How does a nanobody grip a surface where acidic side chains lie among hydrophobic ones? The target, a bacterial UPF0175 family protein, presents such a site across helices and a loop. Covering its nonpolar groups means approaching carboxylates, which are costly to strip of water unless they receive polar partners.

Target sequence: MNIDIQLQLPESIFSTLHKGKDEIATLLKLCTAVKLYELQQLSQERAAELADMTRTEFLLALRDFKISPYQYSFDDAKQEVKAIIGR

Starting nanobody: QVQLQESGGGSVQAGGSLKLSCAASGRSLSGYRIGWFRQAPGQDREFVATIHPLGIALYADSVKGRFTISRDNAKNTGYLQMNSLKPEDTAVYYCAAIPISKRPYIENYAYWGQGTQVTVSS

Computed backbone of the complex, before any changes:
Amino acid sequence: MNIDIQLQLPESIFSTLHKGKDEIATLLKLCTAVKLYELQQLSQERAAELADMTRTEFLLALRDFKISPYQYSFDDAKQEVKAIIGR
Amino acid sequence: QVQLQESGGGSVQAGGSLKLSCAASGRSLSGYRIGWFRQAPGQDREFVATIHPLGIALYADSVKGRFTISRDNAKNTGYLQMNSLKPEDTAVYYCAAIPISKRPYIENYAYWGQGTQVTVSS
Repeated sequence: MNIDIQLQLPESIFSTLHKGKDEIATLLKLCTAVKLYELQQLSQERAAELADMTRTEFLLALRDFKISPYQYSFDDAKQEVKAIIGR
Repeated sequence: QVQLQESGGGSVQAGGSLKLSCAASGRSLSGYRIGWFRQAPGQDREFVATIHPLGIALYADSVKGRFTISRDNAKNTGYLQMNSLKPEDTAVYYCAAIPISKRPYIENYAYWGQGTQVTVSS
């Protein structure tokens, strides 16, 4: 179930980026998803859902943001820590 | 309402190249993935490539490294550059579009072109 939200953005953002409403909305969702993933607040799957991407598309998008390999391998790091502490 | 029209199909020798175009009219595709699918006689329609409005592309394993999908949002047009063509690439190629809010399964694609024939002779 999706919830609609309404945003007002300065007209100058659209002209500066040379993008229309749909493109700006898509970019906002991607940038938000990438940052919340980087901050470890969303899993890869939830971040991809927010970005309107498949998991594979989202992982490819992370390369464009030069996201740290630590973040990309976060699940691996979590499993390594989990194995060390045994929980 | 979106109408999709493919162009650029034709006959080519193995090893050759073709570039397909998919022109959209009626609505901007800026909120849609553009997909290319193909169907050989007696076969199911198969996924070839898809491209997200932000430029992220995915390919079927059978075409990876040989085909390049692209899009020009300002021209409302998608493209499929096909290099190193093989006789196995012979098929009718279809352009399709799906809103990015939907899972990109073939049954969810909302708009389809009529197809363009690609024939690759050995």

All structures and binding outcomes here are computed, not measured. Numbering is sequential along each chain and follows no antibody scheme.

At the start, CDR2 supplies most of the packing: H52 lies on target M53, L54 on target T26, L27 and L30, I56 on target E57, L60 and A61, and L58 on target T56 and E57. In CDR1, R33 forms a salt bridge with target E57 and a hydrogen bond to the backbone of target D52, while S30 hydrogen-bonds to target D22. Framework N73 hydrogen-bonds to target E23, and CDR3 rests I100 and P104 on target D52 and T54, respectively. Each variant is built on and compared with the best design so far, called the template. Mutations are always in the nanobody.

I56→F + L58→K + R103→N makes the nanobody far less likely to bind, by the model. No reliable pose emerges. R103 has no steady contact to lose, so suspicion falls on CDR2, where two aliphatic side chains beside target E57 give way to a rigid ring and a charge.

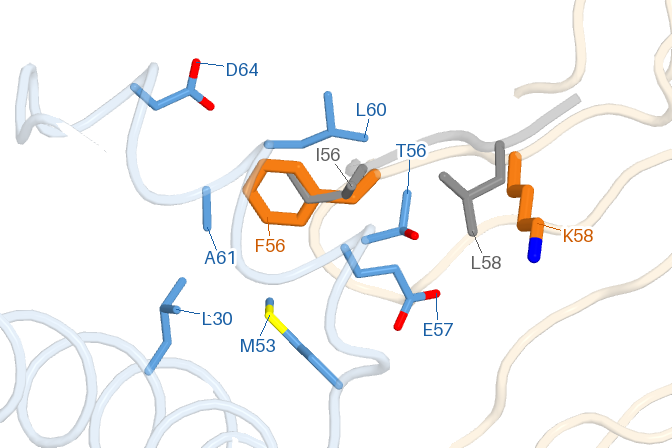
I56→F and L58→K, with old side chains in gray, new ones in orange, and target residues including T56, E57, L60 and A61 in blue. These views use one predicted model apiece and draw its polar contacts as dashes; the text counts only contacts that most of the models share.

With R33→Y + R103→E, predicted binding is much less likely, and the model cannot place the nanobody with confidence. Tyrosine lacks the charge that pairs R33 with target E57, and the two mutations together make the nanobody more negative, which probably suits this acidic site poorly.

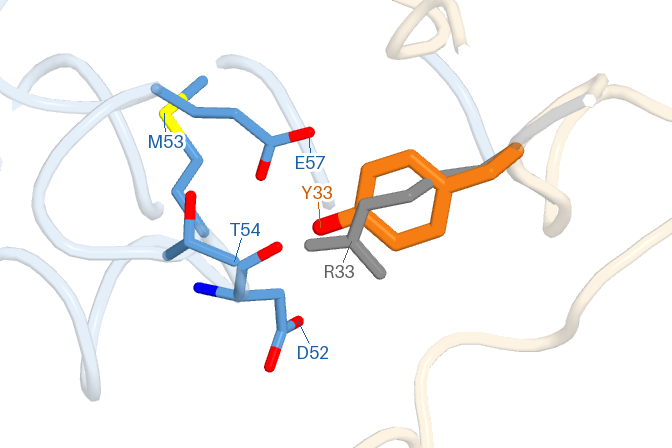
R33→Y laid onto the template's pose, near target D52, M53, T54 and E57.

The model rates I56→Y + S101→R more likely to bind. Y56 keeps the packing on target L60 and A61, exchanges E57 for M53, and adds a hydrogen bond to target D64. R101 only grazes target N2 and D52, little more than serine does. Tyrosine is thus the likelier contributor, with a ring for the nonpolar patch and a hydroxyl for the carboxylate at its edge. Both mutations enter the template.

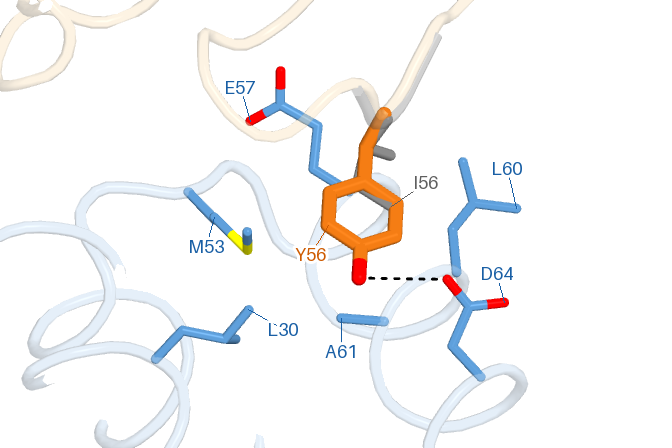
I56→Y among target M53, E57, L60, A61 and D64.

S30→N + H52→K + Y56→L is far less likely to bind in the model, which settles on no trustworthy pose. Three hydrogen-bonding residues change at once: S30 serves target D22, H52 the backbone of target D52, and Y56 target D64. Their shares of the loss cannot be separated, and the template stands.

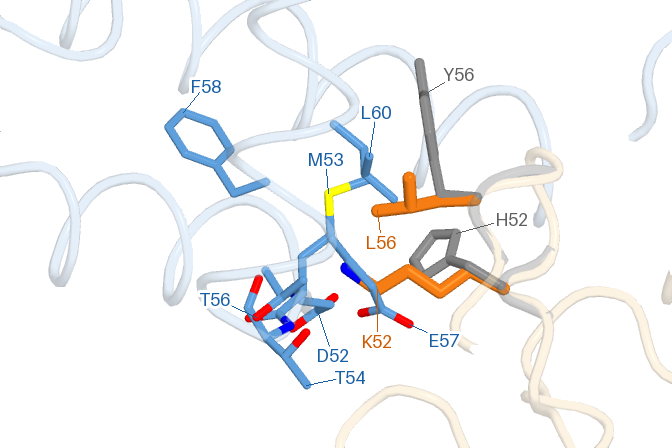
Y56→L and H52→K overlaid on the template's pose, with target D52, M53, E57 and L60.

For Y56→I + I100→A, the computed chance of binding falls. Isoleucine returns to target E57, L60 and A61 without the bond to D64, and alanine in CDR3 hardly reaches target D52. Either loss could matter on this evidence, and neither mutation is kept.

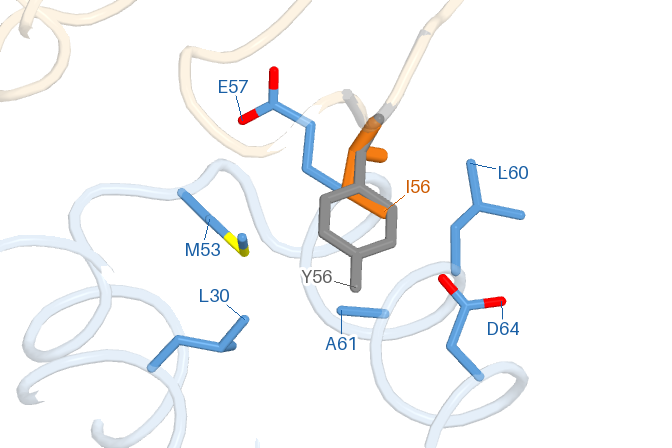
Y56→I beside target M53, E57, L60, A61 and D64.

S30→E + R33→Y + L54→I leaves the nanobody much less likely to bind, by the model. With no dependable pose, the cause must be inferred. The charge that pairs with target E57 is again missing, and a carboxylate replaces the serine that bonds to acidic target D22. The template is unchanged.

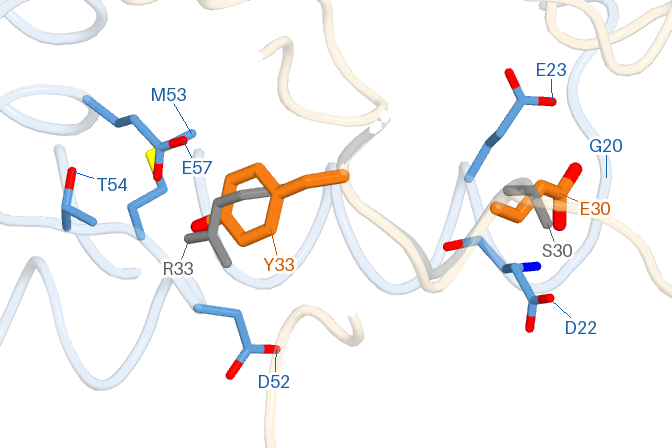
R33→Y and S30→E placed on the template's pose, near target D22, E23, D52 and E57.

L54→A + L58→I + I100→A comes out more likely to bind in the prediction and becomes the template. A54 only brushes target T26, L30 and M53, and A100 only brushes target D52. I58 retains leucine's packing on target T56 and E57, while nanobody N73 gains packing on target E23. The contacts do not clearly explain the gain, but bulk at 54 and 100 appears dispensable. That also points to Y56→I as the costly half of its earlier pairing with I100→A.

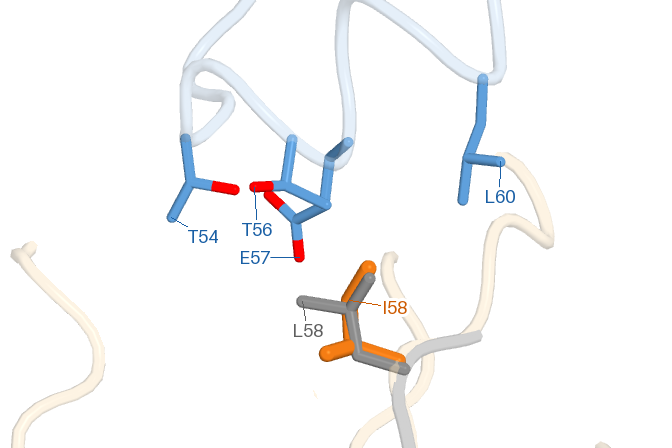
L58→I next to target T54, T56, E57 and L60.

Y56→L + A100→D sharply lowers the modelled likelihood of binding and is dropped. Leucine covers target M53, E57, L60 and A61 but cannot hydrogen-bond to D64. D100 presses against target D52, bringing like charges together, and nanobody N73 loses its packing on target E23. Repulsion plausibly compounds the missing bond.

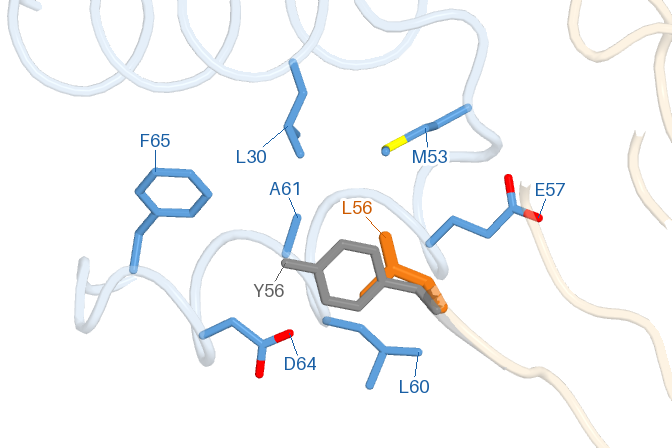
Y56→L facing target M53, E57, L60, A61 and D64.

The variant S28→L + T50→W + A100→L is predicted to be far less likely to bind. W50 gains a hydrogen bond to target E57 and L100 lies against target D52, but L28 loses serine's faint contact with target D22. Nanobody N73 and P104 also stop packing against target E23 and T54. The added bulk may shift the nanobody on the site, and the template stays.

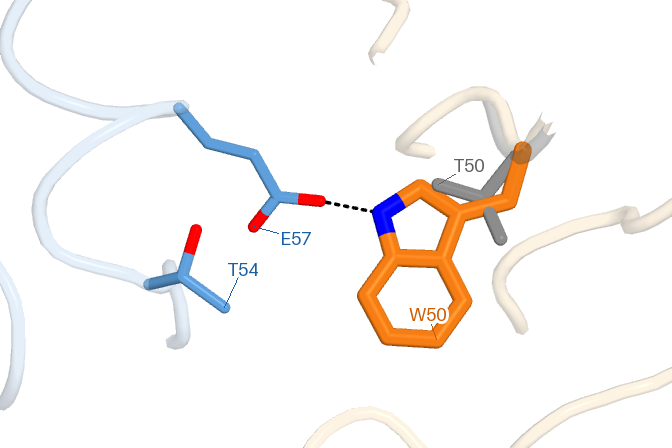
T50→W with target T54 and E57.

By the model, R33→K + T50→V + A100→S is much less likely to bind, and its placement is uncertain. Of the replaced residues, only R33 has substantial contacts. Lysine keeps the charge, so the result suggests a need for arginine's broad guanidinium group, which can engage target E57 and the D52 backbone together. The other mutations may contribute, and none is retained.

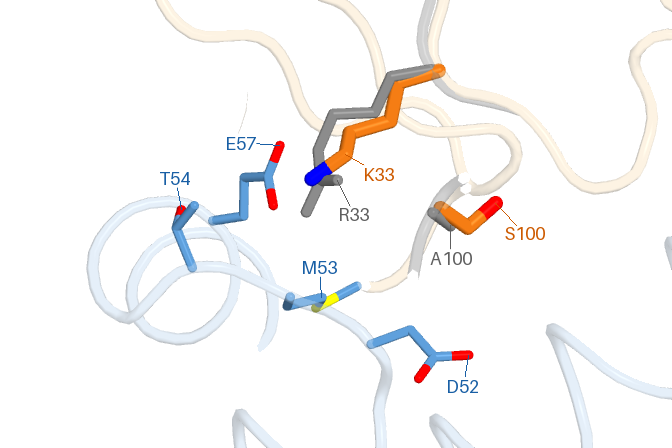
R33→K and A100→S superimposed on the template's pose, beside target D52, M53, T54 and E57.

With Y56→R + I58→K, binding becomes far less likely in the model, and no convincing complex forms. Positive charges might seem suited to target E57 and D64, but the template residues here also cover target M53, T56, L60 and A61, where burying a charge is probably costly. Both variants carrying K58 lack a reliable pose. Y56 and I58 remain.

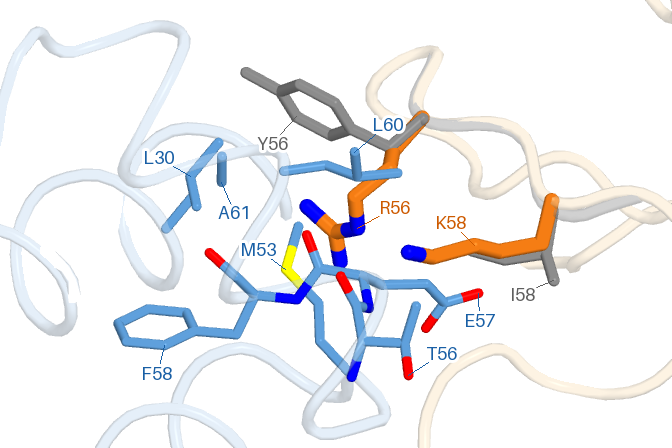
Y56→R and I58→K laid onto the template's pose, with target M53, T56, E57, L60 and A61.

L29→I + T50→H + R101→S raises the predicted likelihood of binding. H50 hydrogen-bonds to target E57, whereas threonine makes no steady contact, and the packing losses seen in the W50 variant do not appear. Position 29 still has no lasting contact, and S101 skims target D52, giving up only a faint touch on target N2. A compact partner for E57 is the most plausible explanation, though it is not isolated. All three mutations pass into the template.

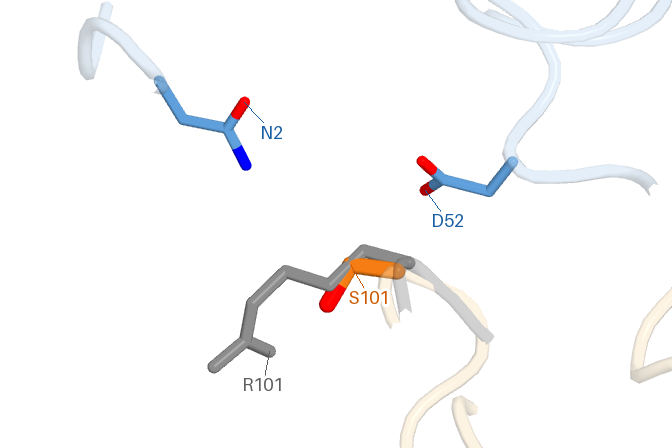
R101→S near target N2 and D52.

G31→Y + Y56→H is rated far less likely to bind by the model and is set aside. Y31 rests on target D22, which glycine scarcely meets. H56 keeps the hydrogen bond to target D64 and contact with L60 and A61, but loses packing on M53 and D64, as nanobody N73 does on target E23. Either the bond alone is insufficient, or the new ring in CDR1 is disruptive, or both.

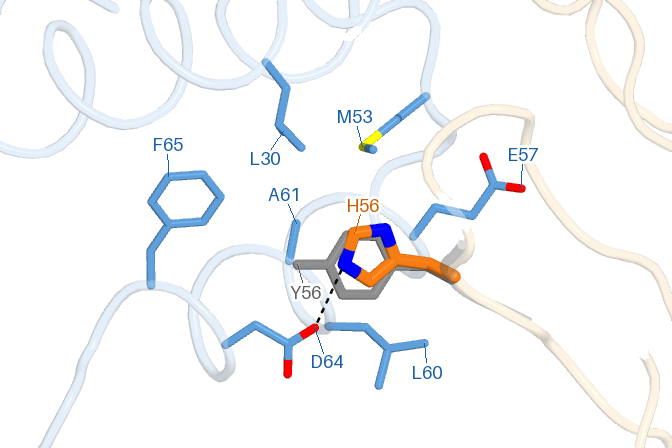
Y56→H among target M53, L60, A61 and D64.

For S30→N + Y56→Q, the computed chance of binding drops steeply. Glutamine lies along target E57, L60 and A61 without engaging M53 or D64. N30 trades the hydrogen bond to target D22 for packing on target E23, and nanobody N73 loses both its bond and its packing there, perhaps displaced by N30. Two parts of the interface suffer, and the template holds.

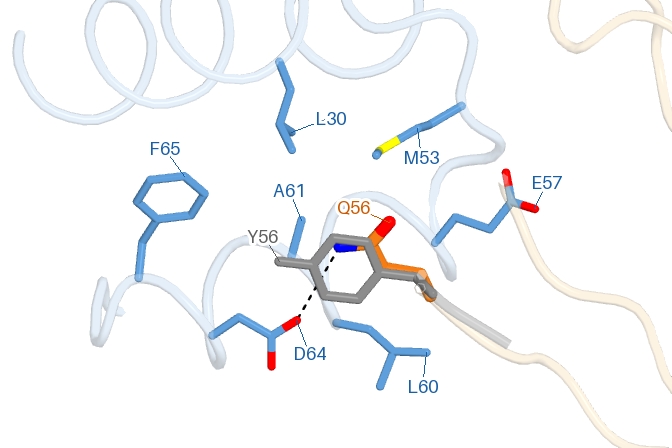
Y56→Q beside target M53, E57, L60, A61 and D64.

H50→T + Y56→I + I58→L, which restores three starting residues, is less likely to bind by the model. L58 meets the same target residues as I58, T56 and E57. The hydrogen bonds from H50 to target E57 and from Y56 to target D64 both vanish, probably accounting for the decline. The reversions are not adopted.

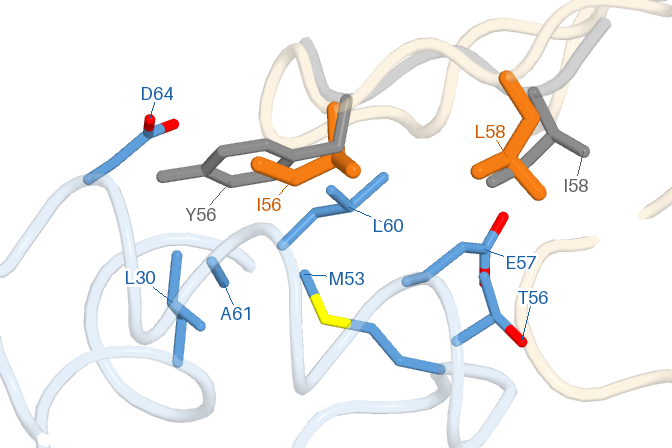
Y56→I and I58→L with target M53, T56, E57, L60, A61 and D64.

Y56→P + S101→K + Y105→F makes predicted binding less likely. Proline touches target M53, E57 and A61 but gives up L60 and D64. K101 only grazes target D52, and position 105 has no steady contact before or after. Nanobody S30 gains packing on target E23, apparently too little to offset losing tyrosine, so the template is kept.

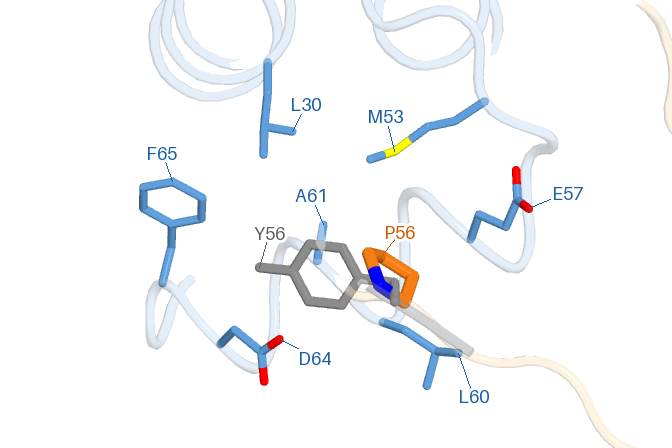
Y56→P facing target M53, E57, L60, A61 and D64.

The best design overall carries L29→I + T50→H + L54→A + I56→Y + L58→I + I100→A, with position 101 back at serine. By the model, it is far more likely to bind than the starting nanobody, and its interface is confidently predicted.

Final sequence: QVQLQESGGGSVQAGGSLKLSCAASGRSISGYRIGWFRQAPGQDREFVAHIHPAGYAIYADSVKGRFTISRDNAKNTGYLQMNSLKPEDTAVYYCAAIPASKRPYIENYAYWGQGTQVTVSS

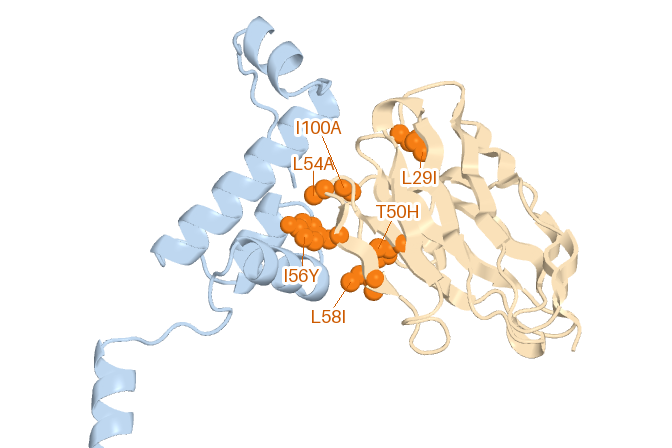
The whole final complex, with the target in pale blue, the nanobody in pale orange, and side chains that differ from the start as orange spheres.

The predictions favor a binder that covers this target's nonpolar patch while giving the surrounding acids well-placed partners. At nanobody position 56 they favor tyrosine, which spans target M53, L60 and A61 and hydrogen-bonds to D64. Every variant that removes it fares worse, though always alongside other mutations. Around target E57 and the D52 backbone, they favor arginine at 33 and histidines at 50 and 52. An aliphatic side chain at 58 covers target T56 and E57, while P53 and P104 rest on target T26 and T54, respectively. The small polar S30 and N73 supply hydrogen bonds to target D22 and E23, and alanine suffices at 54 and 100.

With the caution that the mutations come in groups, the predictions argue against replacing nanobody R33, even with lysine, and against acids at 30 or 100, which face target aspartates. They also disfavor large rings at 31 or 50, and lysine at 52 or 58 or arginine at 56. Acidic as the site is, positive charge appears to be a poor substitute for the packing these CDR2 positions provide.